The target was a STAS/SEC14 domain-containing protein from Hymenobacteraceae.

Target sequence: MQVYFKNNNVTFLYDKEAKLGKAVWRGRLQGPELREAYLLLLDMIDRFALTRWLADDRLMEAISPADLRWSLEVYVPRVASSALLRMARLPSQFEENLQSVEVMIDKGHTYDLNLLFRDFSDEQEALAWLMEPL

Starting minibinder sequence: MRRELRELLEKVRAALSRFSEDNLDEIIELLVDLRIYYYIGDVSEEEREEAYREAEEVYREIVRAA

A model of the two together, with the target as the first chain:
Amino acid sequence: MQVYFKNNNVTFLYDKEAKLGKAVWRGRLQGPELREAYLLLLDMIDRFALTRWLADDRLMEAISPADLRWSLEVYVPRVASSALLRMARLPSQFEENLQSVEVMIDKGHTYDLNLLFRDFSDEQEALAWLMEPL
Amino acid sequence: MRRELRELLEKVRAALSRFSEDNLDEIIELLVDLRIYYYIGDVSEEEREEAYREAEEVYREIVRAA
């Protein structure tokens, strides 16, 4: 996979042939940091027409209420309107993050019922599921 | 320096000079454009380093204002 963007809080990777993206999240992102990261992620998804997405949220800390509102209004609808067909998550170890992401998933369901979402505890199992024939 | 990068940097500086809560989303979009330019663009190492420095400066300004 090739690196799209990397800083102290995120690593975004892609594979053009597989139409596969991967995001690794670390620590606490707030306000401009989170919004920038989500907008860059959306650009990667759209630029490469990604259909498969692995979210590694294991070290991602809580999302603030204000950032959650922005994400529900801007980020989630954009993900739902993208080319993504399968999204796998390695869930955060932080309960507050898990709760926020559940709200985002529920909102996403109101936009696009064709996007399949599954949680995994093992990265290799997530990749195997993502790579099944679409 | 490419004309595209120079024009983008001018937009960023103009937006920062009038920074407010009303134009925060615009500034974030411009920051994203800068980062895309140096990560995706077929640019020289010198252009990449300049775009990186400007993007970091924009980022620090946004964080300080927030």
């Amino acid at each position: 996979m090739q690196v799209y963007f990397k800083n102290n809080n995120v690593t975004f990777l892609y594979d053009k042939e597989a139409k596969l993206g991967k995001a690794v999240w670390r620590g606490r992102l707030q306000g401009p940091e989170l919004r920038e990261a989500y907008l860059l992620l959306l650009d990667m998804i759209d630029r490469f027409a990604l259909t498969r997405w692995l979210a590694d949220d294991r070290l991602m800390e809580a999302i603030s209420p204000a950032d959650l509102r922005w994400s529900l209004e801007v980020y989630v609808p954009r993900v739902a309107s993208s080319a993504l067909l399968r999204m796998a998550r390695l869930p955060s170890q932080f309960e507050e993050n898990l709760q926020s992401v559940e709200v985002m998933i529920d909102k996403g369901h109101t936009y696009d019922l064709n996007l399949l979402f599954r949680d995994f505890s093992d990265e290799q199992e997530a990749l195997a599921w993502l790579m099944e024939p679409l | 320096m490419r004309r595209e990068l120079r024009e983008l940097l001018e937009k960023v500086r103009a937006a920062l000079s009038r920074f407010s809560e009303d134009n925060l989303d615009e500034i974030i979009e411009l920051l994203v454009d800068l980062r895309i330019y140096y990560y995706i663009g077929d640019v020289s190492e010198e252009e990449r380093e300049e775009a990186y420095r400007e993007a970091e400066e924009v980022y620090r300004e946004i964080v300080r204002a927030a």

Nothing was measured in the laboratory; all structures and effects on binding were computed.

The first round changed binder valine 32 to arginine and arginine 35 to tyrosine, both in helix 2. Neither had assignable contacts, since the starting design had no reliable placement on the target. The changes left a weaker predicted binder than the parent, meaning the best design so far. The variant could not be placed either, so contacts offered no explanation, and it was dropped.

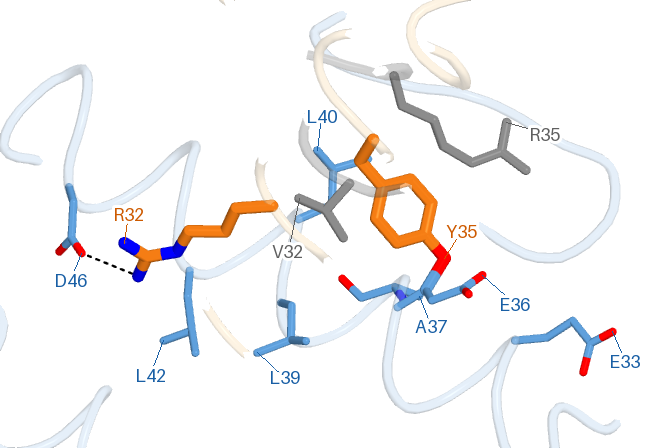
Binder valine 32 to arginine and arginine 35 to tyrosine, old side chains gray and new orange, with target Glu33, Glu36, Ala37, Leu39, Leu40, Leu42 and Asp46 in blue. Only one of the repeated predictions is pictured each time, with dashes for its possible hydrogen bonds; the text counts only contacts that most of the models share.

Round two changed isoleucine 40 to glutamine in a binder loop and isoleucine 62 to valine in helix 3, again with no earlier contacts to consult. Predicted binding was improved, and both changes were carried forward. A defined complex emerged, with Gln40 against target Arg47 and Val62 against target Pro32. A polar amide may have suited the charged neighbor, or a smaller side chain the proline ring, but neither change was tested alone.

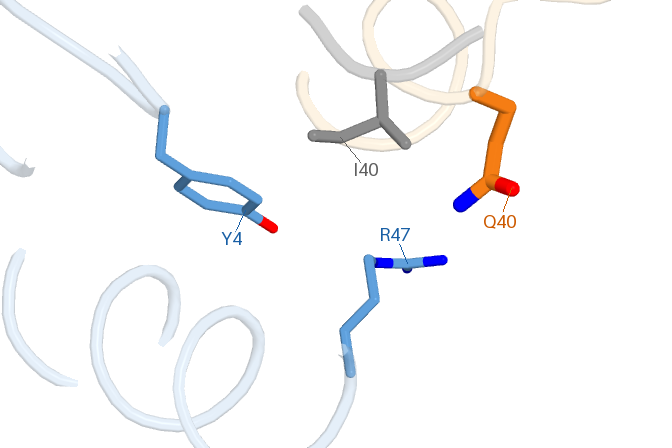
Binder isoleucine 40 to glutamine, with target Tyr4 and Arg47.

Round three changed aspartate 25 to methionine and arginine 35 to lysine in helix 2. Binder Asp25 had formed a salt bridge with target Arg35, while the binder's own Arg35 had paired with target Glu36 and lain against Phe5 and Leu40. The variant was predicted to bind less tightly than the parent and was discarded. Its placement became uncertain, plausibly because methionine cannot form an ion pair and lysine lacks arginine's broad guanidinium group.

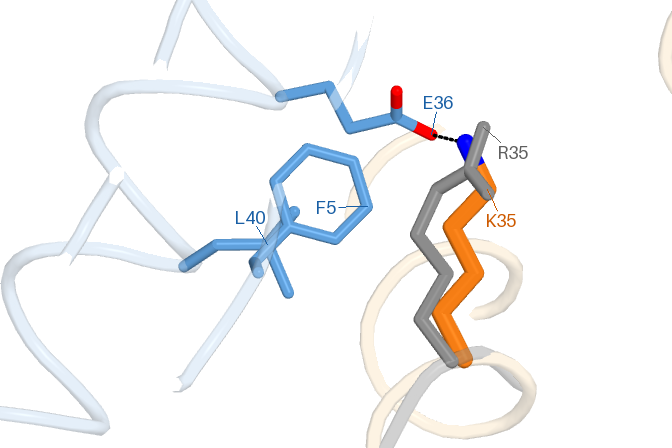
Binder arginine 35 to lysine, with target Phe5, Glu36 and Leu40.

Round four changed tyrosine 59 to arginine in helix 3, where the ring had rested against target Glu33 and Glu36. This left a weaker binder in the prediction, and the parent stood. No dependable complex remained. Although a positive charge might seem suited to two glutamates, the ring's shape apparently mattered more.

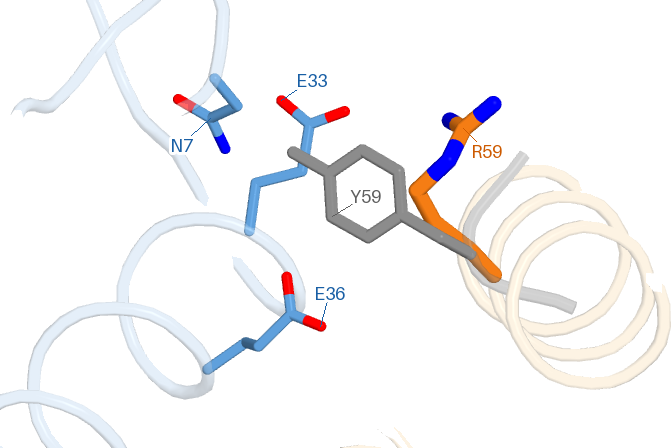
Binder tyrosine 59 to arginine, with target Asn7, Glu33 and Glu36.

Round five changed isoleucine 36 to tryptophan in helix 2 and valine 62 to phenylalanine in helix 3. The old residues had touched target Asp43 and Pro32, respectively. Computed binding was severely impaired, and the pair was dropped. The binder no longer docked convincingly, suggesting that at least one aromatic group was too bulky for its site.

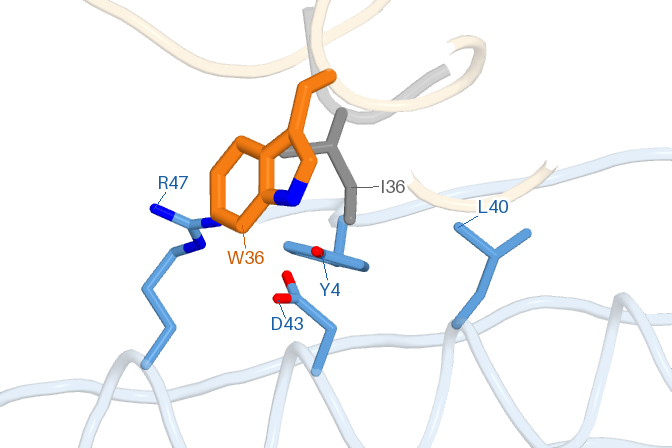
Binder isoleucine 36 to tryptophan, laid onto the parent's pose, with target Tyr4, Leu40, Asp43 and Arg47.

Round six changed leucine 31 to alanine in helix 2 and alanine 66 to isoleucine at the binder's end. Leu31 had leaned on target Glu36, and Ala66 on target Pro32. The variant was expected to bind far less tightly than the parent and was set aside. Its position was unresolved; a gap at one site or crowding at the other could have been responsible.

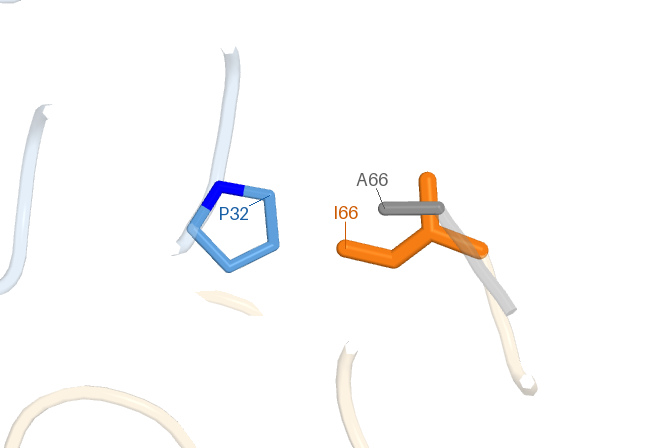
Binder alanine 66 to isoleucine, with target Pro32.

Round seven changed only leucine 31 to arginine, at the same contact with target Glu36. This left a much weaker predicted binder, and leucine stayed. No salt bridge could be assigned because the complex was too uncertain. The site probably favored a compact nonpolar surface over a long charged side chain, despite the neighboring acid.

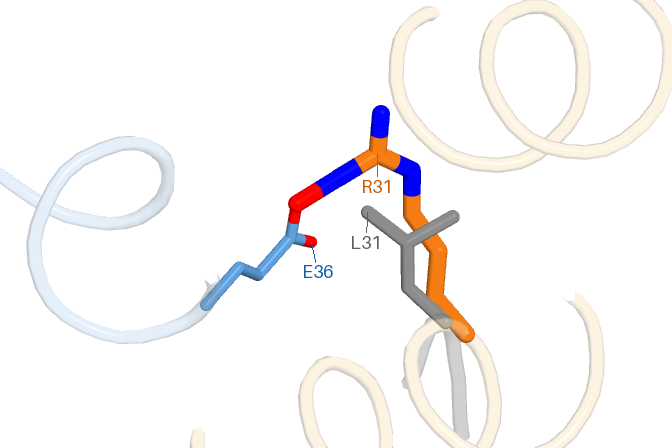
Binder leucine 31 to arginine, with target Glu36.

Round eight changed leucine 24 to alanine in helix 2, shortening a residue that had only grazed target Pro32. Modelled binding was greatly impaired, and the change was rejected. The binder lost its defined placement. So slight a contact did not explain this, although leucine may also have supported the binder's own fold.

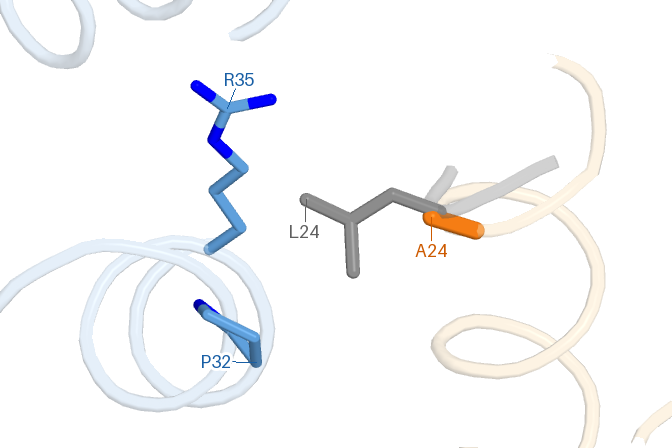
Binder leucine 24 to alanine, with target Pro32 and Arg35.

Round nine changed tyrosine 52 to glutamate in helix 3, where tyrosine had made no lasting target contact. The variant was predicted to bind far more tightly and became the parent. Glu52 only brushed target Lys6, but binder Tyr39 and Gln40 gained hydrogen bonds to the backbone of target Lys6 and Tyr4, respectively. Binder Asp25 lost its salt bridge. Attraction to the lysine may have helped settle the binder against this edge of the site.

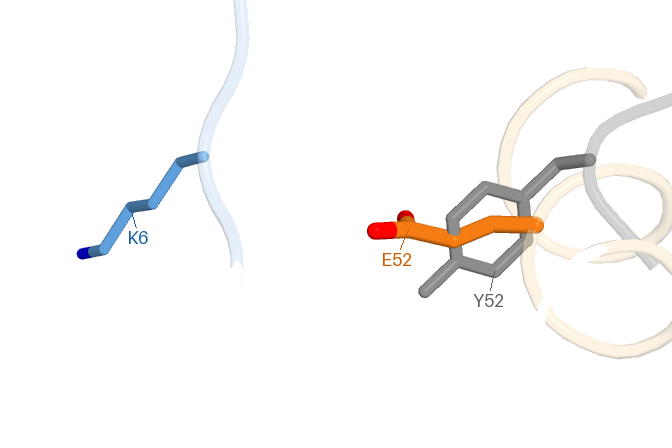
Binder tyrosine 52 to glutamate, with target Lys6.

Round ten changed tyrosine 59 to isoleucine, removing the ring beside target Glu33 and Glu36. The result was a weaker computed binder, which was not kept. Ile59 touched target Pro32 and Glu33 but missed Glu36. Elsewhere, binder Ala66 left target Pro32, and Asp25 recovered its salt bridge. The shorter, branched side chain seemingly could not span the surface that tyrosine had covered.

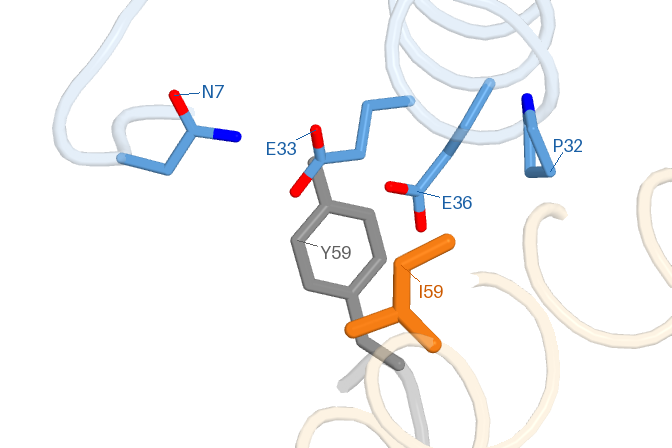
Binder tyrosine 59 to isoleucine, with target Asn7, Pro32, Glu33 and Glu36.

Round eleven changed binder arginine 35 to phenylalanine and tyrosine 59 to arginine. The former had touched target Phe5 and Leu40 and bridged to Glu36; the latter had met target Glu33 and Glu36. Predicted binding was sharply impaired, and the parent remained. No trustworthy complex emerged. Arginine at 59 had already been unfavorable in an earlier parent, and losing the ion pair at 35 probably added to the cost.

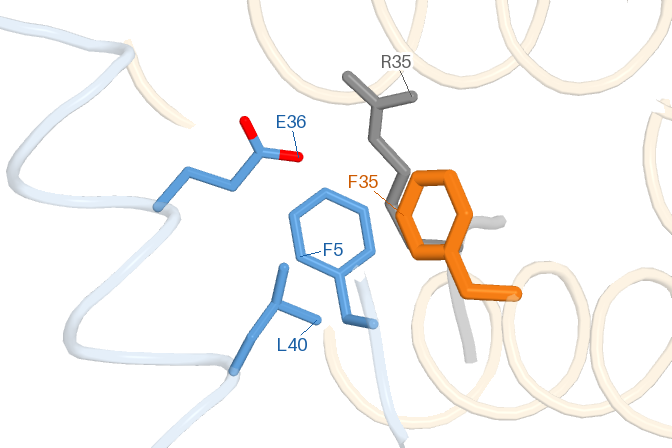
Binder arginine 35 to phenylalanine, with target Phe5, Glu36 and Leu40.

Round twelve changed arginine 35 to methionine and tyrosine 39 to arginine in helix 2. Binder Arg35 had the contacts just described, while Tyr39 had lain against target Tyr4 and Phe5 and bonded to the Lys6 backbone. The variant was modelled as binding far less tightly and was discarded. It found no settled position, perhaps because it lacked both a salt bridge and an aromatic contact.

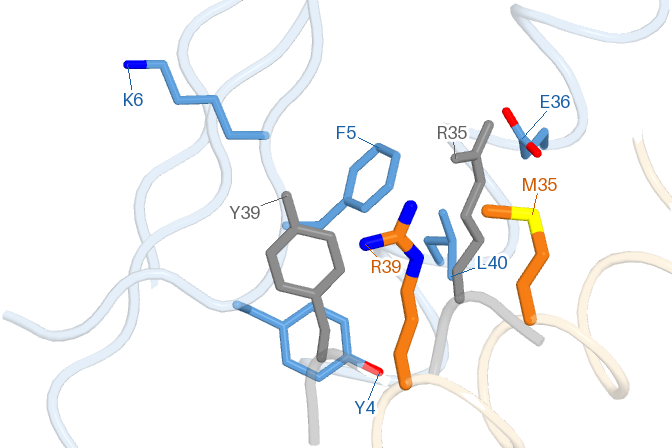
Binder arginine 35 to methionine and tyrosine 39 to arginine, with target Tyr4, Phe5, Lys6, Glu36 and Leu40.

Round thirteen changed isoleucine 27 to valine and tyrosine 38 to lysine, at helix 2 positions without persistent target contacts. Together they left a stronger predicted binder, and both were carried forward. Val27 stayed clear of the target, while Lys38 skimmed target Tyr4. Binder Asp25 regained its bridge to target Arg35, and binder Tyr39 reached target Arg47 while giving up Phe5 and the Lys6 hydrogen bond. Binder Arg35 lost its close packing with target Glu36 but kept the ion pair. The benefit may have been indirect and could not be assigned to either change.

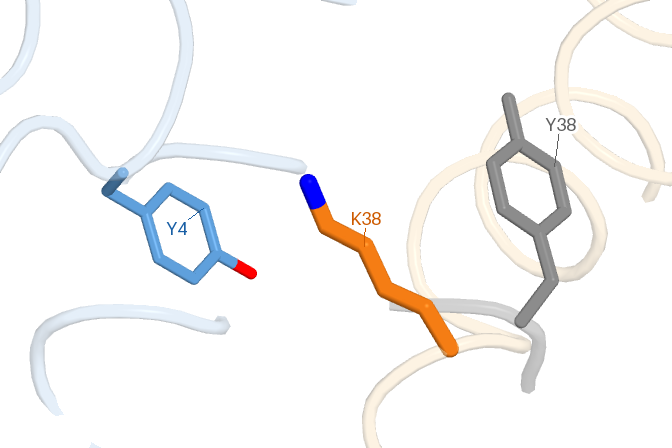
Binder tyrosine 38 to lysine, with the old binder laid onto the new pose beside target Tyr4.

Round fourteen changed tyrosine 39 to isoleucine and, in helix 3, valine 63 to isoleucine. Tyr39 had touched target Tyr4 and Arg47, and Val63 target Glu33. Computed binding was heavily impaired, and neither change survived. Both new residues kept those partners, and Ile63 added target Pro32, so the contacts did not explain the loss. Possibly a flat ring suited the target's tyrosine and arginine better than a branched chain.

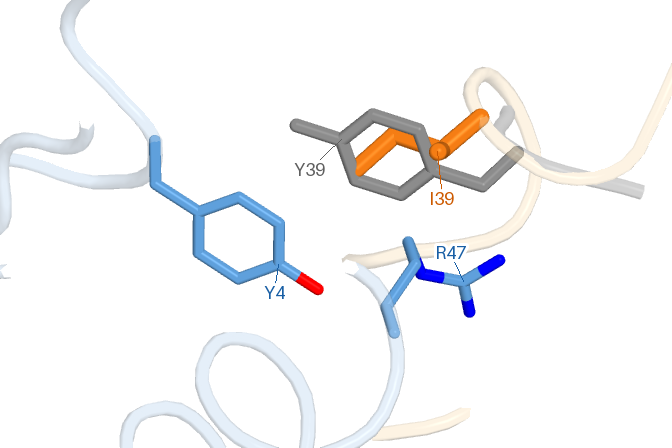
Binder tyrosine 39 to isoleucine, with target Tyr4 and Arg47.

Round fifteen changed glutamate 29 to serine in helix 2 and tyrosine 59 to phenylalanine. Glu29 had lightly touched target Leu39, while Tyr59 had covered target Glu33 and Glu36. The variant was predicted to bind less tightly and was dropped. Ser29 made no regular contact, and Phe59 added target Pro32. The binder shifted, gaining contacts that included a salt bridge from its Asp33 to target Arg47, but its Asp25 bridge broke and its Ile28 left target Pro32 and Arg35. The gains apparently did not repay the losses.

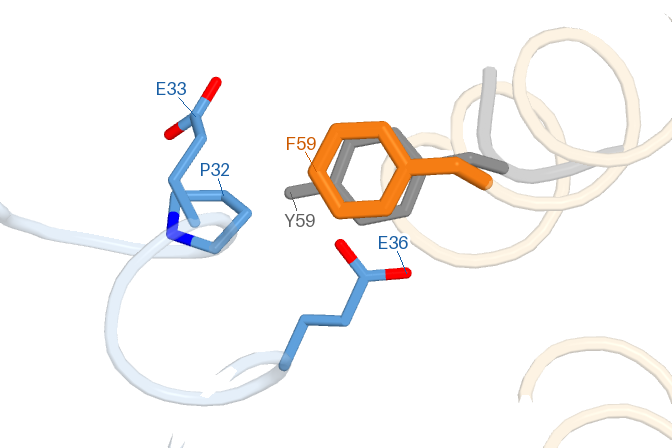
Binder tyrosine 59 to phenylalanine, with the old binder laid onto the new pose beside target Pro32, Glu33 and Glu36.

Round sixteen changed glutamine 40 to glutamate, at a loop position that by then had no stable target contact. This left a far weaker binder in the model, and glutamine was retained. The complex became ill defined. Repulsion from nearby target Asp43 was one possible cause, though no contact established it.

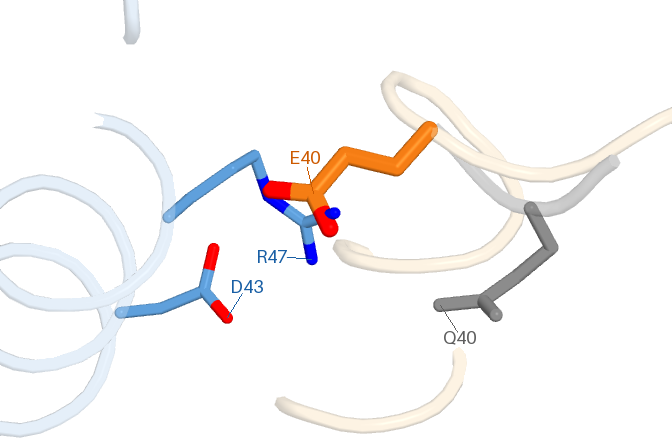
Binder glutamine 40 to glutamate, laid onto the parent's pose, with target Asp43 and Arg47.

Round seventeen changed leucine 24 to phenylalanine and valine 32 to methionine. Leu24 had by now settled against target Pro32, and Val32 among target Glu36, Leu39 and Leu40. Expected binding was greatly impaired, and the parent stood. Phe24 lost regular contact, Met32 exchanged target Glu36 for Asp43, and binder Ile28 left target Arg35 and Glu36. Either larger side chain may have disturbed the seating of helix 2.

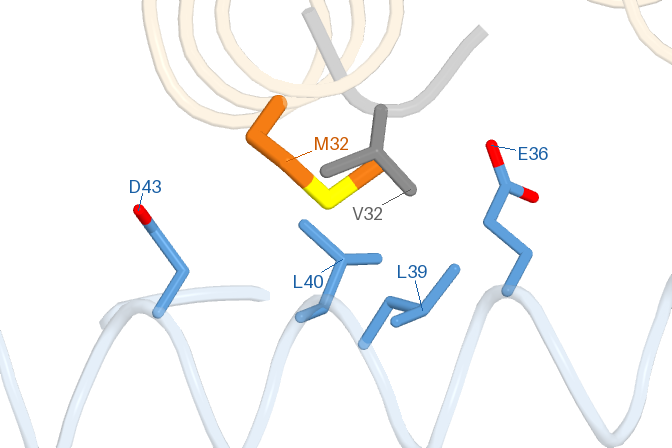
Binder valine 32 to methionine, with target Glu36, Leu39, Leu40 and Asp43.

Round eighteen changed isoleucine 36 to asparagine and valine 63 to tyrosine, whose partners had been target Asp43 and Glu33, respectively. The variant was computed to bind far less tightly and was rejected. It docked differently, with Asn36 disengaged and Tyr63 against target Gly31 and Pro32. Lost nonpolar surface at one site, or added bulk at the other, may have disfavored the earlier arrangement.

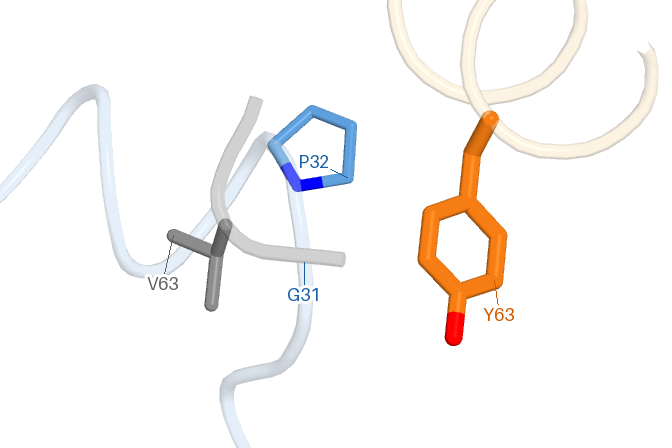
Binder valine 63 to tyrosine, with the old binder laid onto the new pose beside target Gly31 and Pro32.

Round nineteen changed leucine 31 to histidine, at its contact with target Glu36. This left a weaker predicted binder, which was not adopted. His31 kept the contact and added a hydrogen bond to it, and binder Tyr39 bonded to the target Tyr4 backbone, but binder Ile28 lost touch with target Glu36. As with arginine here, burying a polar group may have cost more than it returned.

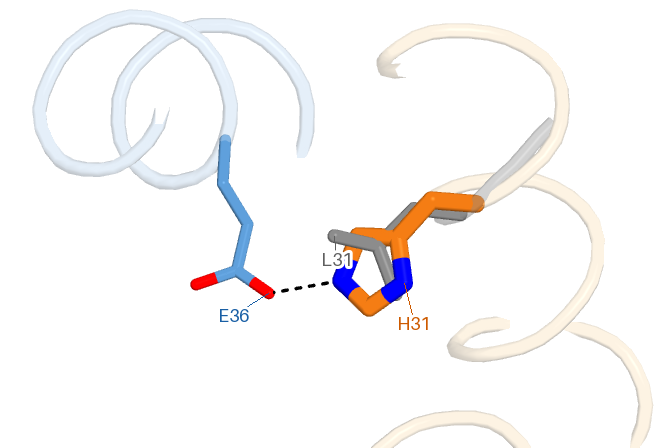
Binder leucine 31 to histidine, with target Glu36.

The best design was therefore that of round thirteen, predicted to bind far better than the start and with a well-defined interface. It carried isoleucine 27 to valine, tyrosine 38 to lysine, isoleucine 40 to glutamine, tyrosine 52 to glutamate and isoleucine 62 to valine.

Final sequence: MRRELRELLEKVRAALSRFSEDNLDEVIELLVDLRIYKYQGDVSEEEREEAEREAEEVYREVVRAA

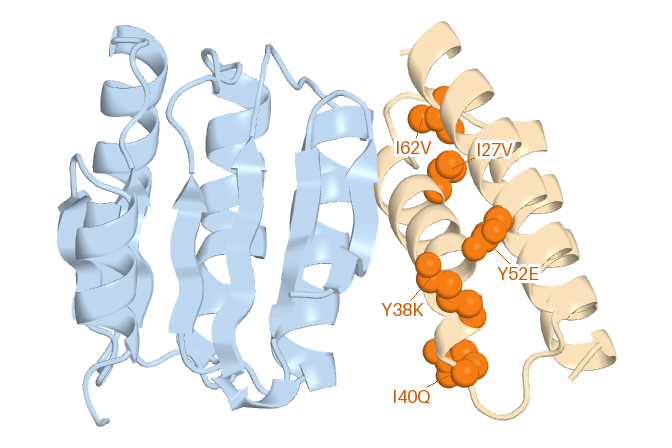
The final complex, with the target pale blue, the binder pale orange and side chains differing from the start as orange spheres.

The predictions favored a binder with moderately sized aliphatic side chains along helix 2: Leu24, Ile28, Leu31, Val32 and Ile36 covered the target helix from Pro32 to Asp43. Complementary charges flanked them, binder Asp25 pairing with target Arg35 and hydrogen bonding to Trp70, and binder Arg35 pairing with target Glu36. Tyrosines were favored at binder position 39, against target Tyr4 and Arg47, and at 59, across target Glu33 and Glu36. The binder's small Val62, Val63 and Ala66 fitted around target Pro32 and Glu33.

The gains came mainly from the margins, where the predictions preferred glutamate to tyrosine at binder position 52, yet neutral glutamine to glutamate at 40. They disfavored shortening binder Leu24, making position 31 polar, and replacing Tyr59 with arginine or isoleucine. Paired changes also argued, less specifically, against enlarging the small contact residues or replacing binder Arg35. Neither a nearby opposite charge nor an added hydrogen bond was enough to ensure better predicted binding.